Biochemist: The target is a DUF262 domain-containing protein, possibly just one domain of it: MKEKAYCLDGYQRLAVAVVKQAVTDYEIALKKLKRNRKDIWASQMRNDCERFFEDEISMYTDIDGKAIMSAIKKRVGW

The starting minibinder has 69 residues: NINSKKFRKLIKIIKKLLLKKNGKELLKEVRKFLRKHMKKAKEEGDKEEQELLKELEKVVKEVEEKEKQ

A model of the two together, with the target as the first chain:
């Protein structure tokens, strides 16, 4: 009889790594937009990160995307 | 437990993040994930999971090609 092996830690670890990268990119994007509101790359990065935190993160983690965005905005002075 | 549709969406997200050249730590975690889960999928004969993992492996190869430039 074969016992099912769950590797949830591997999947969860990957999802956390994605979140960490999105946090870094979001903070960079917001800082760039403070210096230049017309930065096209930063604007696209901001939108991509916000869509991830608002709409997509819950598919993969229990992490609260809205809380993360709020914390980053406060840190940057947004 | 993740279905294929959600995993493919995650692959797209990972690709976007990796192509922006700030993703060394993420790339390391993706490679680790692929090594572990491809081995497991082959041991279990899970062809569907193997195909999904090959999709992610393709993203890694694409990013590695761009790193050489």
């Amino acid at each position: 009889m074969k016992e099912k092996a769950y590797c949830l830690d591997g999947y969860q670890r990957l999802a956390v790594a994605v979140v960490k990268q999105a946090v870094t990119d979001y903070e960079i994007a917001l800082k760039k937009l403070k210096r230049n509101r017309k930065d096209i790359w930063a604007s696209q990065m901001r939108n991509d990160c916000e869509r991830f935190f608002e709409d997509e993160i819950s598919m993969y983690t229990d992490i609260d995307g809205k809380a993360i965005m709020s914390a980053i905005k406060k840190r940057v002075g947004w | 437990n993740i279905n294929s549709k959600k995993f493919r969406k995650l692959i797209k997200i990972i690709k976007k993040l990796l192509l922006k050249k700030n993703g060394k730590e993420l790339l390391k975690e993706v490679r680790k994930f692929l090594r572990k889960h491809m081995k497991k999928a082959k041991e279990e004969g899970d062809k569907e999971e193997q195909e999904l993992l090959k999709e992610l492996e393709k993203v890694v190869k694409e990013v590695e090609e761009k790193e050489k430039q």

Where do they meet?

Structural biologist: On a helical face of the target. The binder's first helix lies against target Leu14, Val18, Phe52 and Tyr60, and its second against Gly10, Tyr11, Arg13 and Ala17. Target Gln21, Asp25 and Asp48 form a polar edge. All structures and outcomes here are computed predictions, not measurements.

Biochemist: The first step is L10V/L17R/E29D. Leu10 touches target Val18 and Tyr60, Leu17 touches target Val18 and Gln21, and Glu29 pairs with target Arg13. Is this likely to hurt?

Structural biologist: Yes, predicted binding falls sharply. Arg17 pairs with target Asp25, but the pose shifts, Val10 loses target Val18, and Asp29 lacks the salt bridge. Both shortened side chains may lack reach.

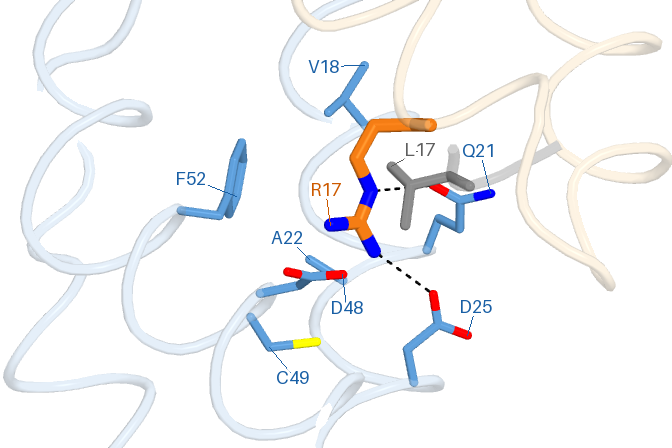
L17R near target Val18, Gln21 and Asp25, with the old side chain gray, the new one orange and target residues blue. The close-ups each come from a single predicted structure, whose polar contacts are dashed; a bond that most other predictions lack is treated as absent in the text.

Biochemist: L10F/K16E/E29R again replaces Leu10 and Glu29, plus Lys16, which pairs with target Asp48. Tighter or looser?

Structural biologist: Much looser in the prediction, with no reliable placement. The charge reversals plausibly turn two attractions into repulsions.

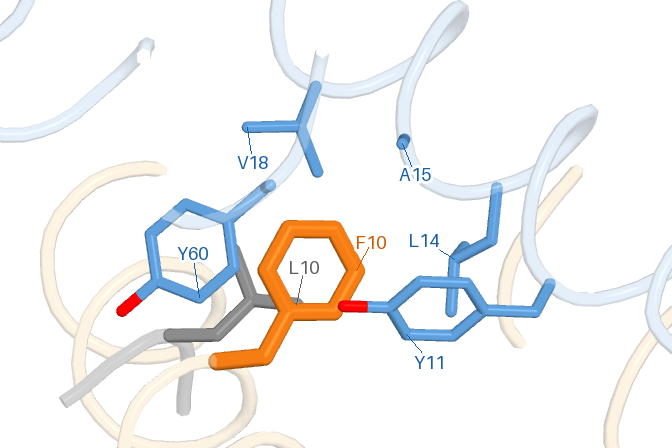
L10F near target Leu14, Val18 and Tyr60.

Biochemist: What comes of N1W/K20M? Asn1 has no steady contact, while Lys20 rests on target Trp41 and Met45.

Structural biologist: No meaningful predicted shift, so the start remains the parent sequence. Trp1 only grazes the target, and Met20 keeps both contacts, perhaps mimicking lysine's hydrocarbon stem.

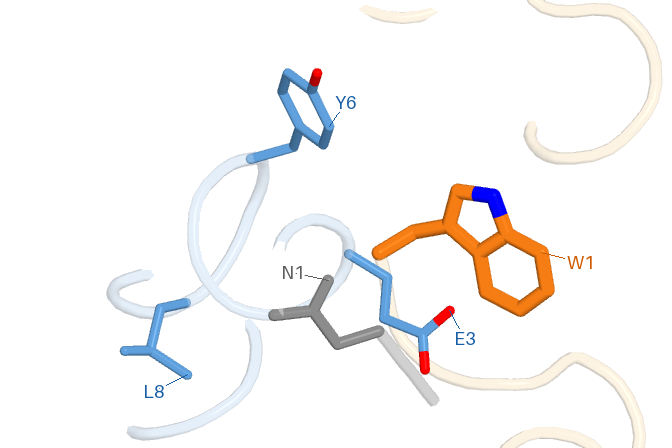
N1W near target Glu3, Tyr6 and Leu8.

Biochemist: Lys9 skims target Met59 and Tyr60, Lys32 sits near target Arg13, and His37 touches target Cys7 and Gly10. Does K9S/K32E/H37Q attach better?

Structural biologist: Yes, it is predicted to, and it becomes the parent sequence. Gln37 rests against target Tyr11, which also gains a hydrogen bond from binder Glu49. Glu32 makes no steady contact but may relieve repulsion. The contributions can't be separated.

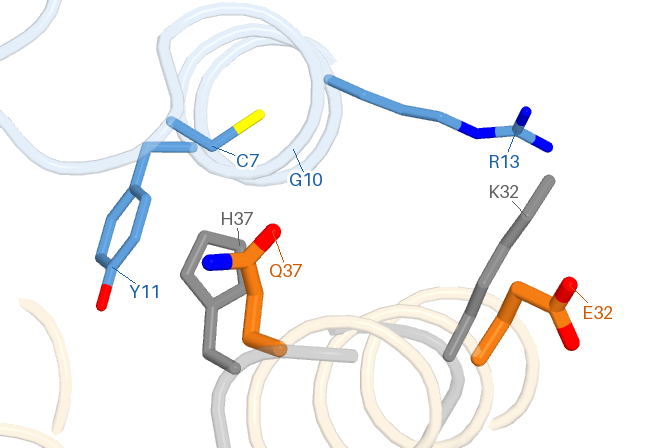
H37Q and K32E near target Cys7, Gly10, Tyr11 and Arg13.

Biochemist: Phe7 and Gln37 both touch target Tyr11, while Lys24 has no steady partner. Would F7L/K24E/Q37E do harm?

Structural biologist: Yes, the computed loss is large. Leu7 still reaches that tyrosine, but Glu37 hardly does. A charge may be unwelcome beside the ring.

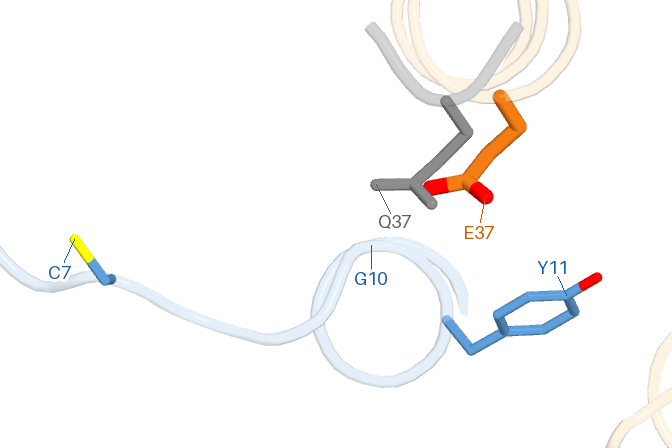
Q37E near target Cys7, Gly10 and Tyr11.

Biochemist: Asn3 has no steady partner, Ile14 meets target Leu14 and Val18, and Lys20 meets target Trp41, Met45 and Asp48. Is N3L/I14L/K20G tighter or looser?

Structural biologist: Far looser, as modelled, and the pose moves. Binder Leu14 keeps only target Val18, and Gly20 loses the lysine's contacts. Glycine may also weaken the helix.

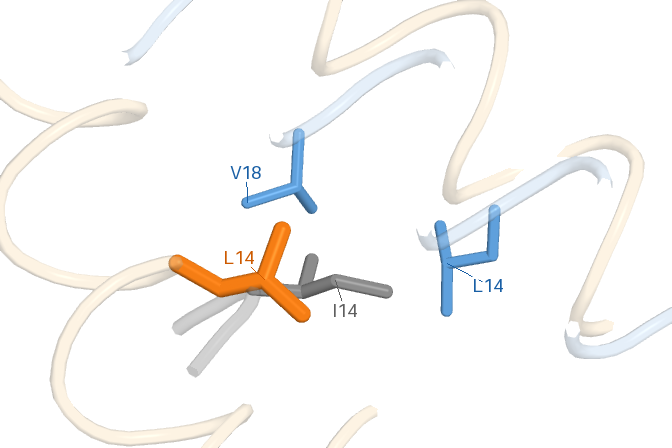
I14L near target Leu14 and Val18.

Biochemist: I14M/E49Q replaces that same isoleucine and the glutamate bonded to target Tyr11. What is the outcome?

Structural biologist: A large predicted reduction. Both new residues keep the old partners, although binder Gln37 slips off target Tyr11. The contacts don't explain so large a loss.

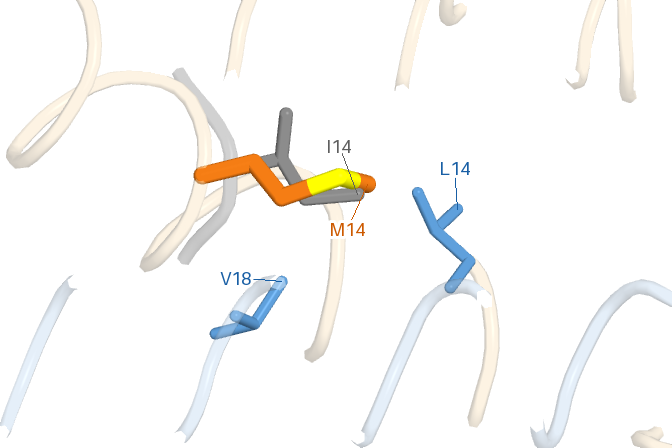
I14M near target Leu14 and Val18.

Biochemist: Lys20 and Glu29 form salt bridges to target Asp48 and Arg13, and Gln37 touches target Tyr11. Does K20R/E29Q/Q37F hold better?

Structural biologist: No, it is expected to hold less well. Arg20 adds a bridge to target Asp25, but Gln29 forms none, and target Tyr11 loses contact with binder positions 33, 37 and 49. Those losses probably outweigh the gain.

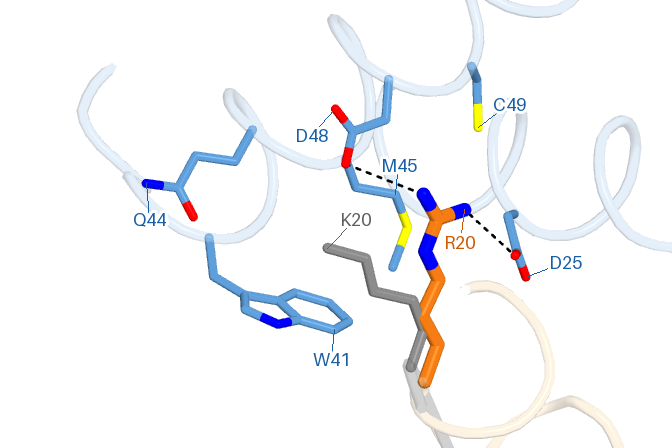
K20R near target Asp25, Met45 and Asp48.

Biochemist: Lys6 has a backbone hydrogen bond to target Tyr60, Leu17 touches target Gln21, and Glu49 bonds to target Tyr11. Is K6L/L17R/E49Y likely to hurt?

Structural biologist: Yes, badly, by the prediction. Leu6 and Tyr49 find packing partners and Arg17 reaches target Asp25, but Leu10 loses target Val18 and Glu29 loses its bridge. The new contacts seem to come at the expense of central ones.

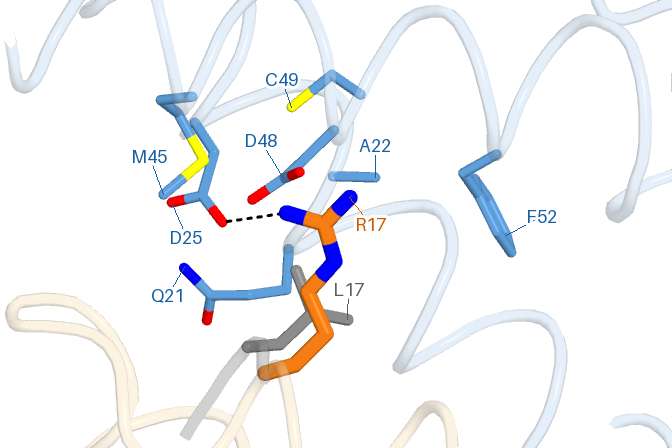
L17R near target Gln21, Ala22 and Asp25.

Biochemist: Leu26 lies on target Ala17, Val18 and Gln21, and Phe33 on target Gly10, Tyr11 and Leu14. Does L26W/F33Y tighten or loosen binding?

Structural biologist: It loosens predicted binding greatly, leaving no dependable pose. These close-fitting spots may lack room for a larger ring or an added hydroxyl.

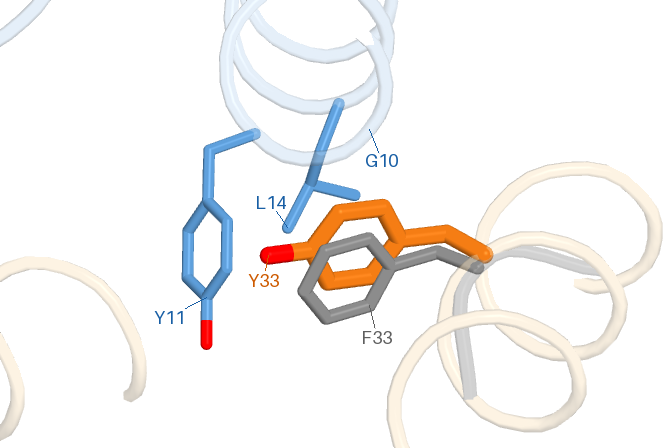
F33Y laid onto the parent's pose, near target Gly10, Tyr11 and Leu14.

Biochemist: What about L17Y/L26N, replacing two leucines that touch target Gln21?

Structural biologist: A steep computed drop, with the binder's placement uncertain. Asn26 would give up hydrophobic surface, and Tyr17 may be too bulky.

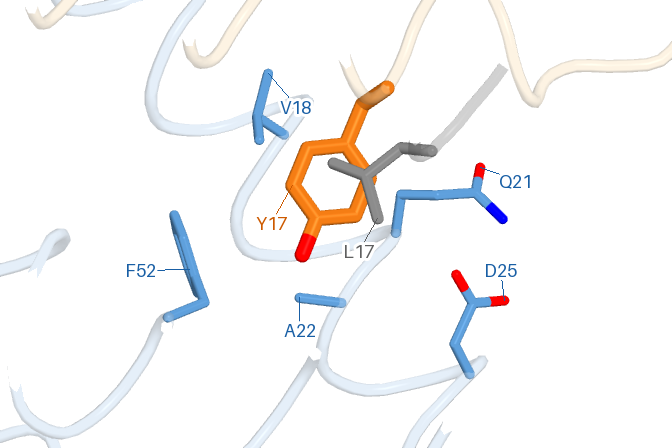
L17Y near target Val18, Gln21 and Asp25.

Biochemist: Leu17 leans on target Gln21, and the binder's loop residue Lys21 has no steady contact. Does L17Q/K21S attach better?

Structural biologist: Yes, modelled binding improves, making this the parent sequence. Gln17 keeps the contact and hydrogen-bonds to the backbone of target Val18, while Ser21 bonds to target Gln21 and Asp25. Neutral polar groups appear to suit this edge, though either replacement could be responsible.

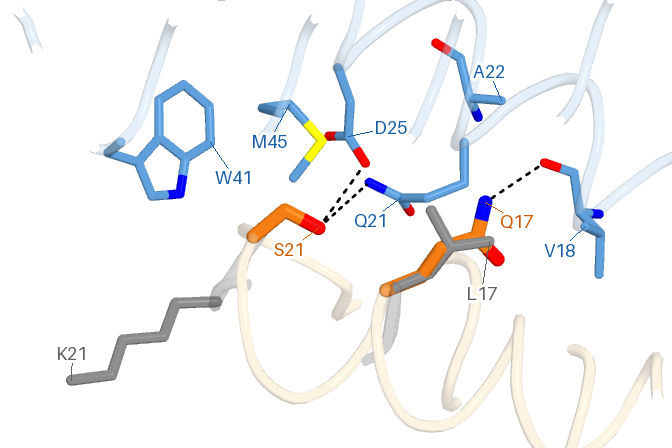
L17Q and K21S near target Val18, Gln21 and Asp25.

Biochemist: Leu10 sits among target Leu14, Val18 and Tyr60, Leu26 covers target Ala17 and Val18, and Glu29 pairs with target Arg13. Would L10K/L26F/E29Q weaken the interaction?

Structural biologist: Yes, a severe loss is predicted. Phe26 keeps the leucine's partners, but Lys10 retains only the tyrosine and Gln29 has no bridge. Putting a charge in the hydrophobic patch is probably costly.

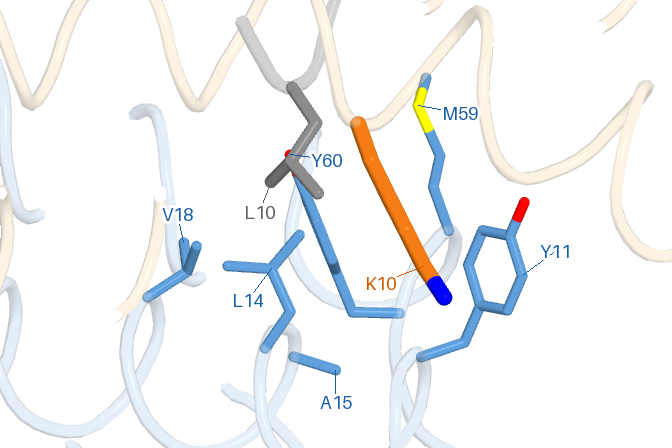
L10K near target Leu14, Val18 and Tyr60.

Biochemist: Lys6 bonds to target Tyr60, and Phe33 covers target Gly10, Tyr11 and Leu14. Is K6I/F33L tighter or looser?

Structural biologist: Much looser, computationally, and no clear arrangement emerges. Leucine may not cover the surface over the glycine as a flat ring does.

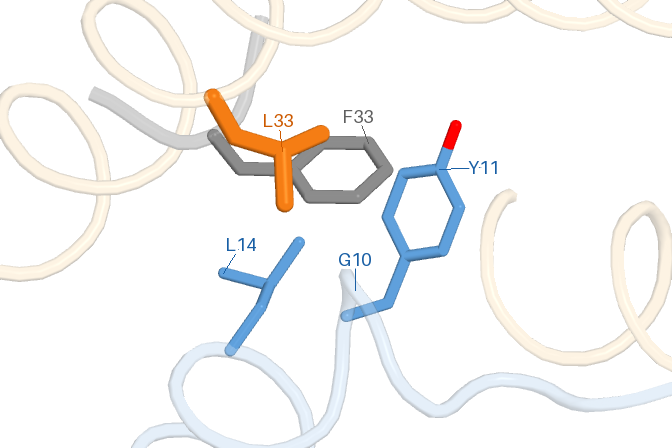
F33L near target Gly10, Tyr11 and Leu14.

Biochemist: Phe7 rests on target Tyr11, while Gly23 and Leu53 just brush target Gln21 and Tyr11, respectively. What follows from F7I/G23F/L53A?

Structural biologist: A large reduction in predicted binding. Contacts at those positions hardly change, so they explain little. Elsewhere, Lys6 loses its bond to target Tyr60 and Leu10 leaves target Leu14, possibly through altered packing within the binder.

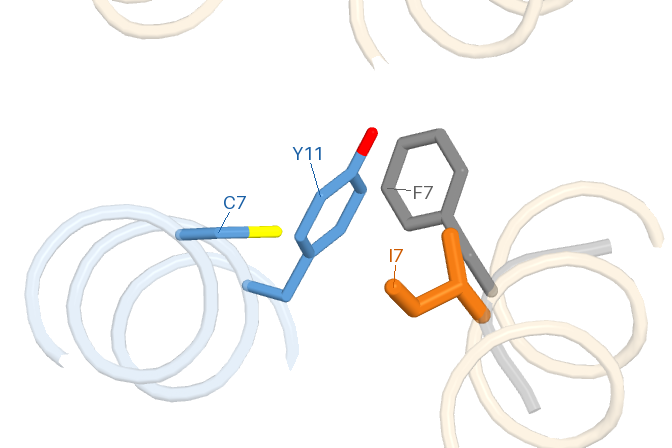
F7I near target Cys7 and Tyr11, with the old binder laid onto the new pose.

Biochemist: Phe7 touches target Tyr11, Lys20 holds target Trp41 and Asp48, and Leu26 covers target Ala17, Val18 and Gln21. Does F7G/K20R/L26A hold better?

Structural biologist: No, far less well in the prediction, and the binder shifts. Arg20 keeps the salt bridge, but Gly7 loses contact and Ala26 reaches only target Gln21. Lost hydrophobic bulk is a likely cause.

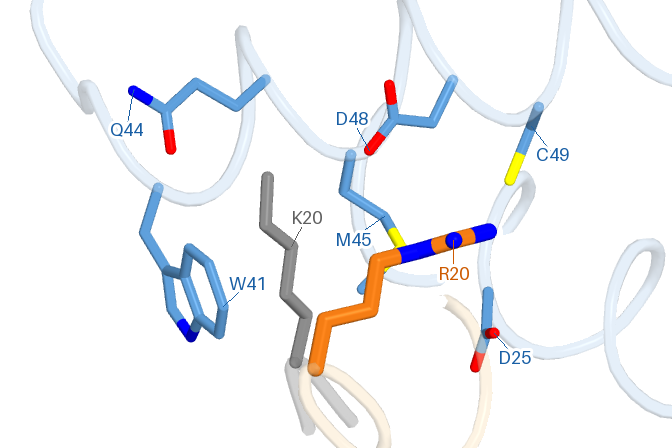
K20R near target Trp41, Met45 and Asp48.

Biochemist: Ser9 and Val30 graze target Tyr60 and Leu14, respectively, and Phe33 covers the patch around target Gly10. Is S9P/V30F/F33Q likely to hurt?

Structural biologist: Yes, expected binding drops heavily, with no trustworthy pose. Proline may disrupt the first helix, Phe30 may crowd its neighbours, and Gln33 gives up the ring.

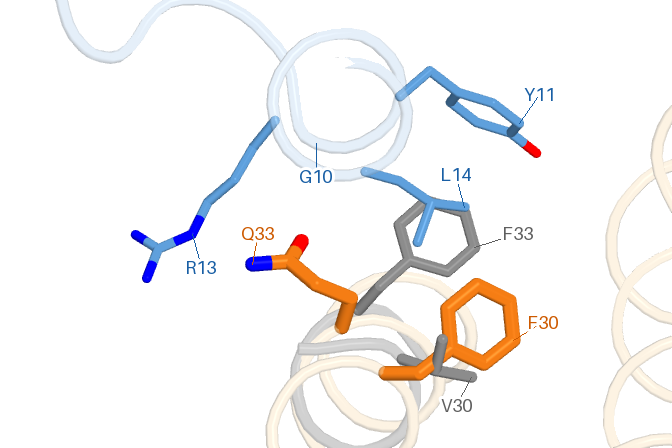
F33Q and V30F laid onto the parent's pose, near target Gly10, Tyr11, Arg13 and Leu14.

Biochemist: Which design is best overall?

Structural biologist: The one carrying K9S/L17Q/K21S/K32E/H37Q, which has a confidently modelled interface and is predicted to bind far better than the start: NINSKKFRSLIKIIKKQLLKSNGKELLKEVREFLRKQMKKAKEEGDKEEQELLKELEKVVKEVEEKEKQ

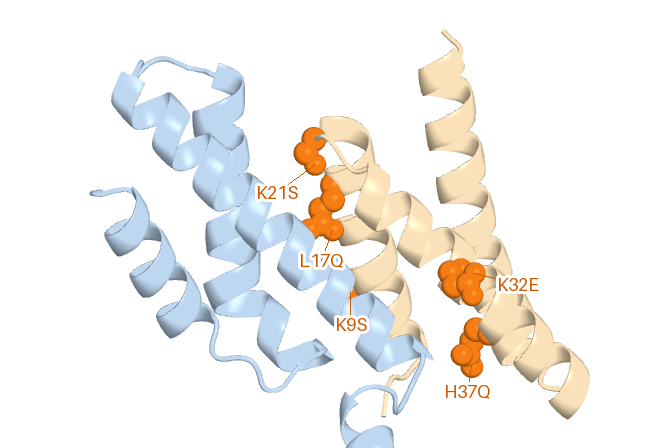
The final complex, with the target pale blue, the binder pale orange and side chains that differ from the start as orange spheres.

Biochemist: What does this target want from a binder?

Structural biologist: The predictions favor a closely fitted hydrophobic centre: binder Leu10, Ile14 and Leu26 around target Val18, Ile13 on target Phe52, and the rings of Phe7 and Phe33 against target Tyr11. Around it they favor polar partners: binder Gln17 and Ser21 near target Gln21 and Asp25, Gln37 and Glu49 at target Tyr11, acidic Glu29 opposite target Arg13, and basic Lys16 and Lys20 opposite target Asp48, though methionine seems tolerated at binder position 20.

Since replacements come in groups, each preference is an inference. The patterns to avoid are resizing the central side chains or making them polar, giving up Glu29's salt bridge, and placing bulky arginine or tyrosine at binder position 17.